Target, the late competence development protein ComFB (possibly a single domain of it): MVTLKNYMEEVVFNLIDSVLNDIDMCKCELCIKDIAALALNSLPPKYIVSEKGELYSKVNSLRSQFEVDVISAITKAAVLVKKTPRHK

Starting antibody Fv: VH: QVQLQETGGGLVQPGGSMKISCVTSGFTSKLTVTSWVRQSPGKGLEWVAEIRSIGKISTTYYAPSVKGRFTVSRDDSQNMVYLQMNNLRAEDTGIYYCAQFDFPEGDELYWGQGTTVTVSS VL: DIVLTQTPLTLPVSPGQRATISCRASQSLDYFGTNYLNWYQQKPGQPPKLLVHAASKLASGVPARFSGSGSGTDFTLTIHPVEPEDFATYYCQQLLEYPLTFGGGTKLEIK

Modelled complex:
């Protein structure tokens, strides 16, 4: 099976819960998805094509600043959503 | 205001041990990425170690020149990052800086003023 | 380990002139279109100061006379025009993969 994925989505969703654990804000599904959408829209997409269902996220990457950039994008998005949540 | 200050440097004999500290204050986030960078006399900068604390999980990384001899750790209750240095060698001599990334901005890196470690007989 | 080679080791310039400092990496620093290369300025007795991140993005508060360029393995820091306060040592650092190695430095000196 050949799949096209934006690897940045996997990275954001793998980190978002850990990042938000340290931030006092609403963590309902709408707020989390708003944060993820804002973060993804501020990050360059990383489209990959994989075969036989392999996921790029299985690679143990020591990409130092790449992870920091993603965490920063999530944190900035969280600040914005915290100011103006769409549910309350 | 964001501040970092290294402490604990001094003179130590080859083969000895020393623990240096980085006190951090004024950072707005509990998410931390802190690095140790050293600079020997007449030489450039060398990245030594890093600790990442995300979601109460700490991950550590080391330069090959210090792996197995140095240990980086963090005390969240005191906003302290430590570098335990064992089996010290003359080439470990230098000024040790801590540097910490500031969230949420993501593009600011703050440095301490450094502490001097001298490994000599 | 990724080796960074800076040239020249010493760069004499006069104020008002252009300074160009090179950093060459032993392997590409590109990861999905982002080049993980920082530039730092260091004056005697002070810690390093971040000037440029991601090869070309100026850090907050850095004057526009500083610019970073390049991609892959070849990177350049340009200072134009050079001001008296710019005489310092400049370092590149790769942040693609551990260990996060530095270049050997370039000392910008008054001519």
């Amino acid at each position: 099976m050949v799949t096209l994925k934006n690897y940045m989505e996997e990275v954001v969703f793998n980190l978002i819960d850990s990042v938000l654990n340290d931030i006092d804000m609403c963590k309902c599904e709408l707020c989390i998805k708003d944060i993820a959408a804002l973060a993804l829209n501020s990050l360059p997409p990383k489209y990959i094509v994989s075969e036989k269902g392999e996921l790029y996220s299985k690679v143990n990457s020591l990409r130092s600043q790449f992870e920091v950039d993603v965490i920063s994008a999530i944190t900035k998005a969280a600040v914005l959503v915290k100011k103006t949540p769409r549910h309350k | 205001q964001v501040q970092l200050q290294e402490t604990g440097g001094g003179l130590v004999q080859p083969g000895g041990s020393m623990k240096i500290s980085c006190v951090t204050s004024g950072f707005t986030s509990k998410l931390t990425v802190t690095s140790w960078v050293r600079q020997s006399p007449g030489k450039g900068l060398e990245w030594v170690a890093e600790i990442r604390s995300i979601g109460k999980i700490s991950t550590t990384y080391y330069a090959p020149s210090v792996k197995g001899r140095f240990t980086v750790s963090r005390d969240d209750s005191q906003n302290m990052v430590y570098l335990q240095m064992n089996n010290l060698r003359a080439e470990d001599t230098g000024i040790y800086y801590c540097a910490q990334f500031d969230f949420p901005e993501g593009d600011e890196l703050y440095w301490g003023q450094g502490t001097t470690v001298t490994v000599s007989s | 380990d990724i080796v960074l080679t800076q040239t020249p080791l010493t760069l004499p310039v006069s104020p008002g002139q252009r300074a160009t400092i090179s950093c060459r990496a032993s392997q590409s620093l590109d990861y999905f279109g982002t080049n993980y290369l920082n530039w730092y300025q260091q004056k005697p007795g002070q810690p390093p100061k971040l000037l440029v991140h991601a090869a070309s993005k100026l850090a907050s508060g850095v004057p526009a006379r500083f610019s970073g360029s390049g991609s892959g393995t070849d990177f350049t820091l340009t200072i134009h025009p050079v001001e008296p306060e710019d005489f310092a040592t400049y370092y590149c650092q790769q942040l693609l993969e551990y260990p996060l190695t530095f270049g050997g430095g370039t000392k910008l000196e008054i001519k």

The site is mostly helical, taking in Y7, S18–D22 and N60–T75, with loop residues such as K46 and R63 and the strand residue I48. Binder residues are prefixed H: (heavy) or L: (light) and numbered sequentially along each chain; target residues have no prefix. All structures and binding outcomes here are computed predictions, with no measurements behind them.

Do H:F101→L and L:Y36→R reduce the starting design's predicted affinity?

Result: Yes, sharply. H:F101 in CDR-H3 lies against V68, and L:Y36 in CDR-L1 against Q65 and F66. Losing both rings may strip useful packing, but the variant cannot be placed reliably, so its contacts are unknown.

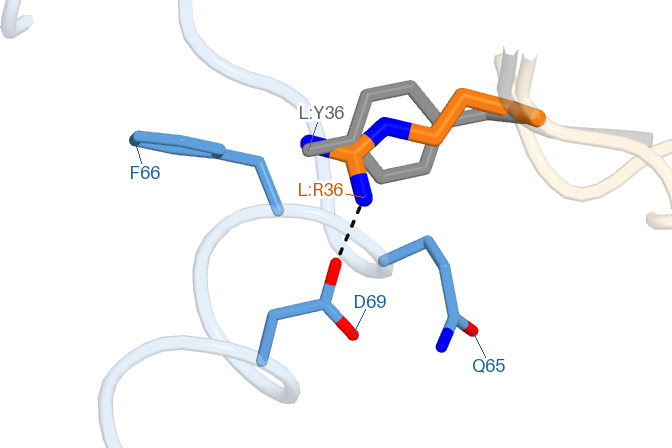
L:Y36→R near Q65, F66 and D69, with the old side chain gray, the new one orange and target residues blue. Dashes in these pictures mark polar contacts in a single prediction; a bond that most other predictions lack is treated as absent in the text.

With L:Y31→F and L:L96→Y, is the variant predicted to bind less or more avidly than the current lead?

Result: Less avidly. L:F31 keeps R63 and F66 and reaches Y7, but loses the backbone hydrogen bond to K46. In CDR-L3, the bulkier L:Y96 still meets R63 but gives up its main-chain bond with S64. These lost bonds may outweigh the added packing.

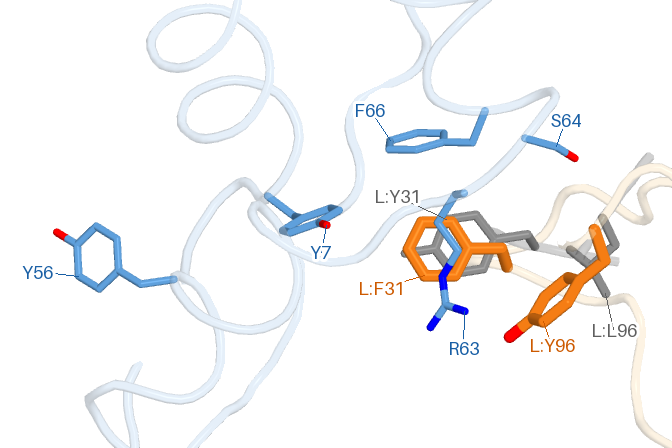
L:Y31→F and L:L96→Y with Y7, R63, S64 and F66.

Say we introduce H:P104→I and L:L95→T. Predicted gain, loss, or no real change in binding?

Result: Gain, and this variant becomes the current lead. H:P104 rests on T75, K76 and V79, whereas isoleucine only grazes D22, I23 and T75. L:T95 preserves leucine's packing and main-chain bond with Q65. Removing proline might relax CDR-H3, but the contacts do not explain the improvement.

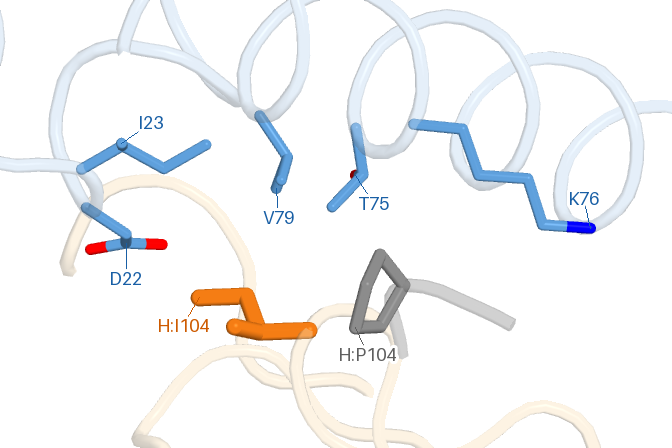
H:P104→I among D22, I23, T75, K76 and V79.

Do H:F103→L and L:Y98→F hurt predicted binding?

Result: Yes, they do. The H:F103 ring spans V68, I71, S72 and T75, while leucine reaches only I71 and S72. L:F98 stays against S64 but lets go of L62. Thinner coverage of the largely nonpolar helix face is a plausible cause, though either mutation could contribute.

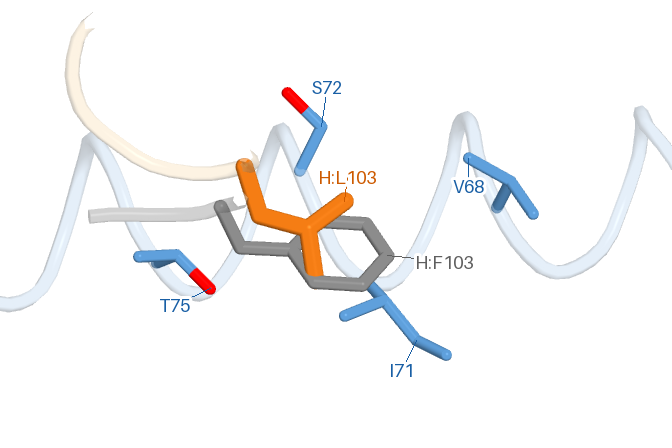
H:F103→L facing V68, I71, S72 and T75.

Do H:I104→T and L:F32→Q reduce predicted affinity?

Result: Yes, greatly. H:T104 settles against T75. In CDR-L1, L:Q32 touches Y7 and K46 but lacks the phenylalanine's contact with I48 and its backbone bond to K46. A flexible polar side chain probably replaces that ring poorly.

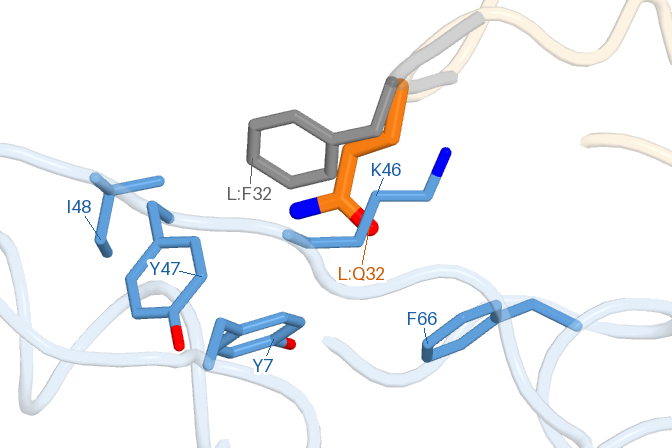
L:F32→Q beside Y7, K46 and I48.

With H:K30→F and L:F32→V, should we expect less or more avid binding?

Result: Less avid. In CDR-H1, H:F30 exchanges lysine's faint touch on D22 for packing with I23 and T75. L:V32 meets K46 and F66, but the I48 contact and K46 backbone bond go, as does the bond from H:G55 to D22. New hydrophobic contacts apparently fail to compensate.

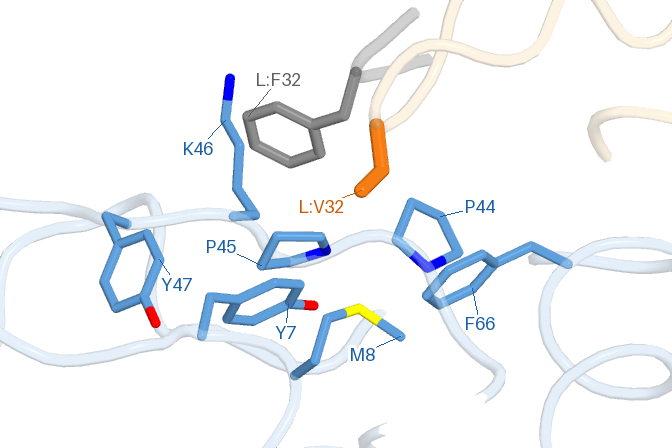
L:F32→V near Y7, K46 and F66.

Suppose we make H:K30→S and H:S58→D. Does the model give a gain, a loss, or no real change?

Result: A gain, carried forward as the current lead. The short H:S30 hydrogen-bonds to the D22 carboxylate, which lysine merely brushes. H:58 in CDR-H2 has no lasting target contact before or after. The new bond may help, but an indirect effect of the aspartate is also possible.

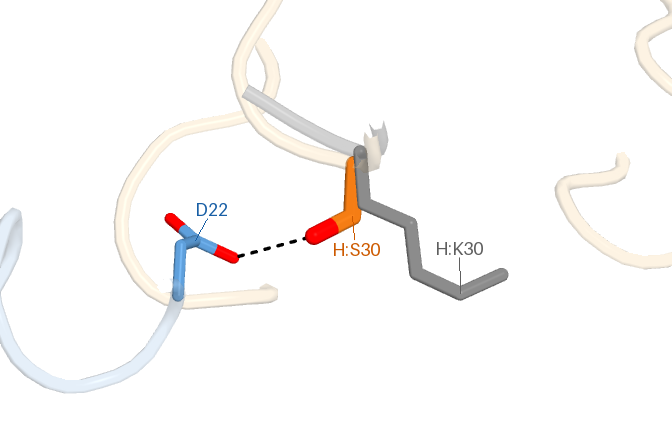
H:K30→S next to D22.

Do H:R52→P and L:E97→Y hurt modelled binding?

Result: Yes, badly. In the current lead, H:R52 forms a salt bridge with E67 and bonds to the S64 backbone, while L:E97 pairs with R63. Neither replacement is charged, and proline may also distort CDR-H2. With no dependable model of this complex, those reasons remain inferences.

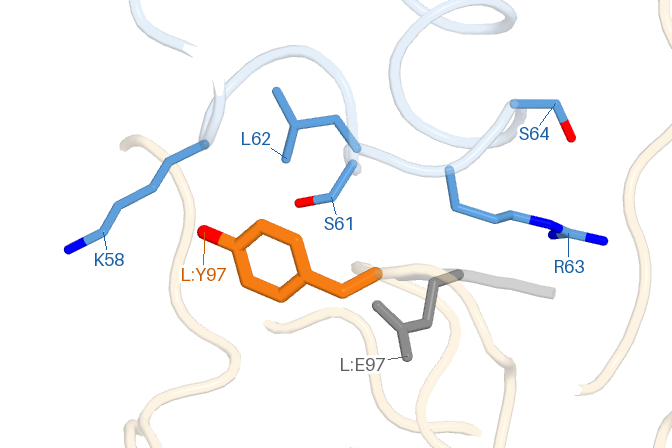
L:E97→Y near L62, R63 and S64.

Do H:I104→V and L:L100→R reduce computed affinity?

Result: No, they leave it about as is, and the current lead stands. H:V104 sits against T75, and L:R100 at the end of CDR-L3 replaces a glancing contact with S64 by a hydrogen bond to Q65. The cost of shielding a charge from water may cancel that bond's benefit.

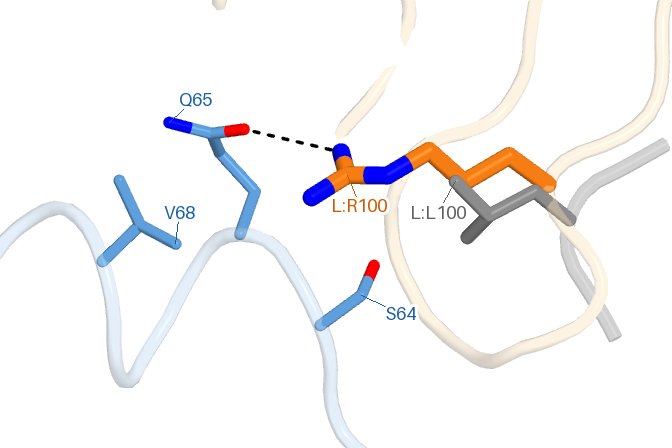
L:L100→R with S64, Q65 and V68.

Is a variant with H:G55→L and H:I104→H expected to bind less or more avidly?

Result: Far less avidly. H:G55 brings the CDR-H2 backbone close enough to hydrogen-bond with S18 and D22, so a leucine side chain may crowd that approach. Histidine replaces a lightly engaged isoleucine. The variant's position is too uncertain to reveal what either does.

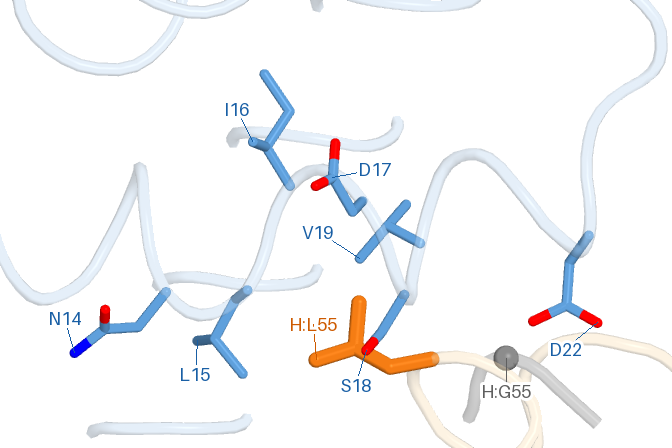
H:G55→L, laid onto the earlier design's pose, near S18, V19 and D22.

Say we engineer in H:V33→F and H:G55→R. Predicted gain, loss, or no real change?

Result: A large loss. In CDR-H1, H:F33 presses against V68, which valine scarcely reaches. H:R55 lies along S18, N21 and D22 and keeps the backbone bond to D22, but loses the one with S18. Extra bulk at either position may disturb the fit despite adding contact.

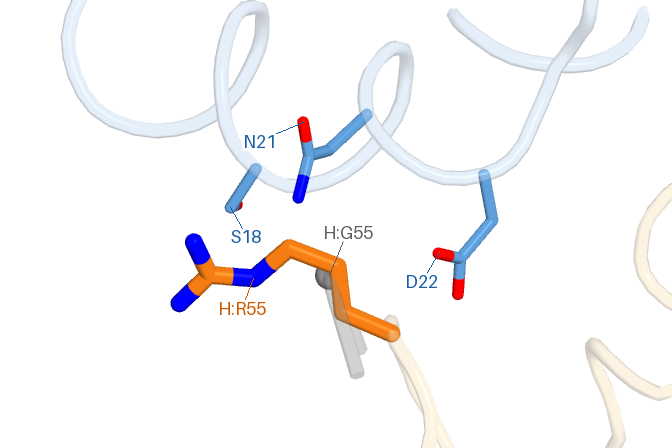
H:G55→R alongside S18, N21 and D22.

Do H:S30→K and H:I104→L hurt predicted binding?

Result: No, it is essentially unchanged, and neither mutation is kept. Restoring lysine removes the hydrogen bond to D22, while H:L104 rests more firmly on T75. Either these effects offset each other or the serine's bond matters little.

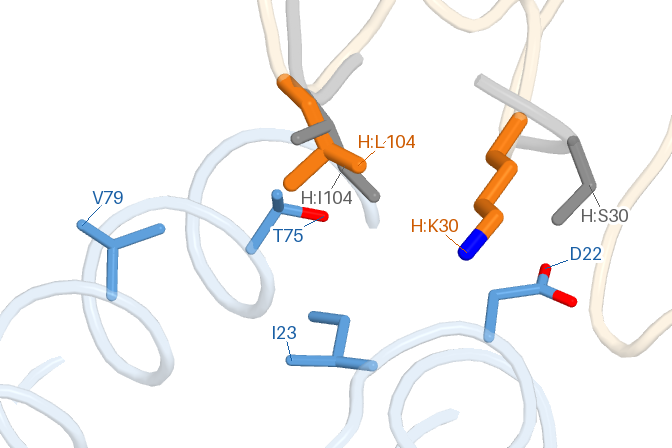
H:I104→L and H:S30→K with D22, I23 and T75.

Do L:F32→Y and L:Y36→K reduce predicted affinity?

Result: Yes, steeply. L:Y32 meets P44 and K46, giving up Y7, I48 and the K46 backbone bond. L:K36 leaves Q65 and F66 for a salt bridge with D69. CDR-L3 also loses main-chain bonds with L62 and Q65, suggesting that the new charge pair cannot make up for a shifted light chain.

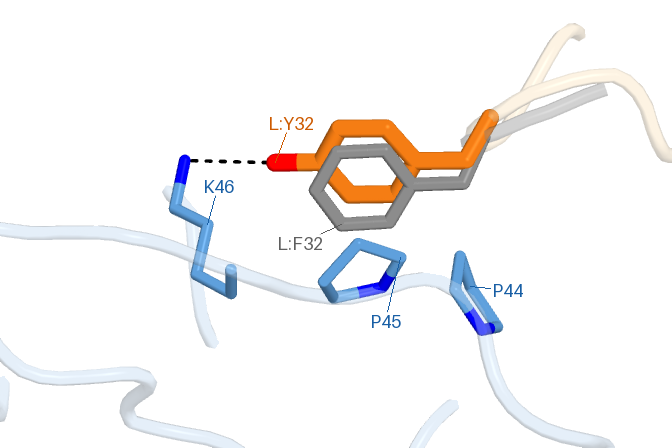
L:F32→Y near P44, P45 and K46, with the old binder laid onto the new pose.

With H:V33→I and L:Y98→F, is binding predicted to be less or more avid?

Result: More avid, and this variant takes over as the current lead. Isoleucine's extra carbon turns a marginal touch on V68 into hydrophobic packing. L:F98 retains the main-chain bond with L62 and lies against R63 and S64, while H:R52 gains a bond to S64. Neither mutation is isolated, but the earlier loss involving L:Y98→F now looks more attributable to H:F103→L.

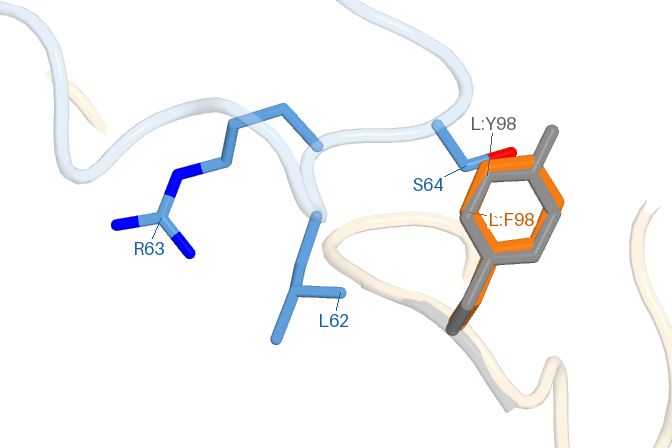
L:Y98→F beside L62, R63 and S64.

Suppose we introduce H:G55→Y and L:Y31→F. Computed gain, loss, or no real change?

Result: A large loss. H:Y55 covers S18 and V19 and still bonds to D22, but forfeits glycine's backbone bonds with S18 and N21. L:F31 keeps R63 and F66 but, lacking a hydroxyl, loses the tyrosine's hold on N60. Both positions shed polar anchors, which probably explains the drop.

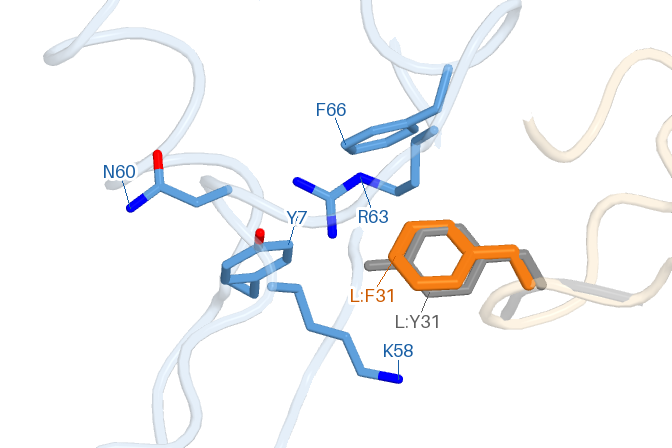
L:Y31→F with N60, R63 and F66.

Do H:I54→A and H:G55→D hurt predicted binding?

Result: Yes, they do. Alanine abandons the hydrophobic contact with I71 and only skims D22. H:D55 hydrogen-bonds to N21 and D22 but loses the main-chain bond with S18, and its negative charge may sit poorly near D22.

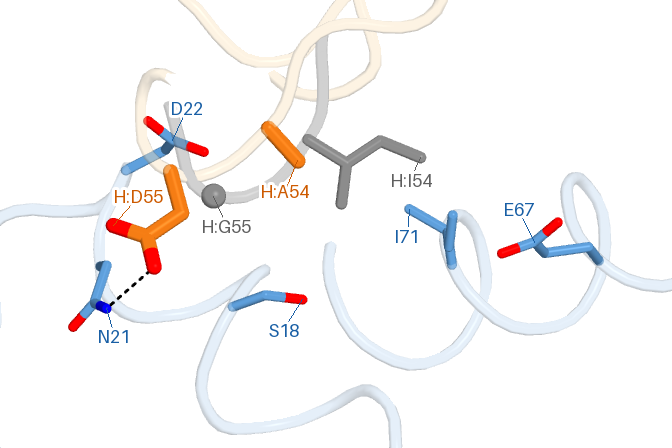
H:G55→D and H:I54→A among S18, N21, D22 and I71.

The best design overall carries H:K30→S, H:V33→I, H:S58→D, H:P104→I, L:L95→T and L:Y98→F. It has a confidently modelled interface and is predicted to bind far better than the start.

Final design: VH: QVQLQETGGGLVQPGGSMKISCVTSGFTSSLTITSWVRQSPGKGLEWVAEIRSIGKIDTTYYAPSVKGRFTVSRDDSQNMVYLQMNNLRAEDTGIYYCAQFDFIEGDELYWGQGTTVTVSS VL: DIVLTQTPLTLPVSPGQRATISCRASQSLDYFGTNYLNWYQQKPGQPPKLLVHAASKLASGVPARFSGSGSGTDFTLTIHPVEPEDFATYYCQQTLEFPLTFGGGTKLEIK

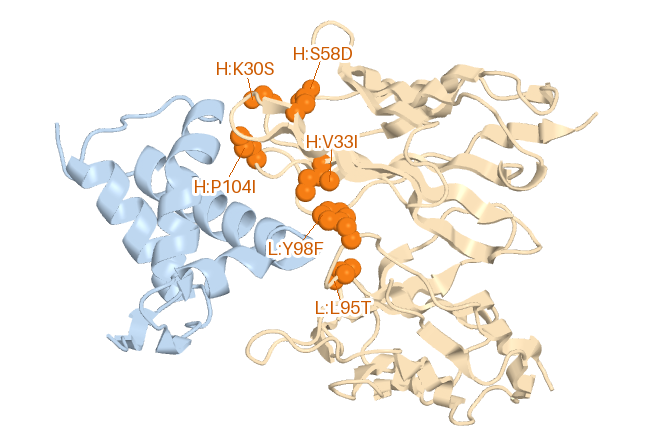
The whole final complex, with the target pale blue, the binder pale orange and side chains that differ from the start as orange spheres.

What does this target want? Because the mutations come in pairs, preferences at single positions are inferences. The predictions favor hydrophobic cover for the helix face around V68 and I71, with phenylalanine at H:103 and isoleucine at H:33 and H:54. They favor glycine at H:55, where the backbone bonds to S18, N21 and D22; every variant with a side chain there fares worse.

Around L62–E67, they favor complementary charges, H:R52 for E67 and L:E97 for R63, together with main-chain bonds from L:T95, L:L96 and L:F98. CDR-L1 appears to need its particular aromatics: L:Y31 for N60, R63 and F66, L:F32 for K46, and L:Y36 for Q65 and F66. H:104 seems more permissive, accepting isoleucine, leucine or valine, and H:30 takes serine or lysine. The changes to avoid are shrinking the engaged rings, removing the paired charges, and adding side-chain contact at the expense of backbone hydrogen bonds.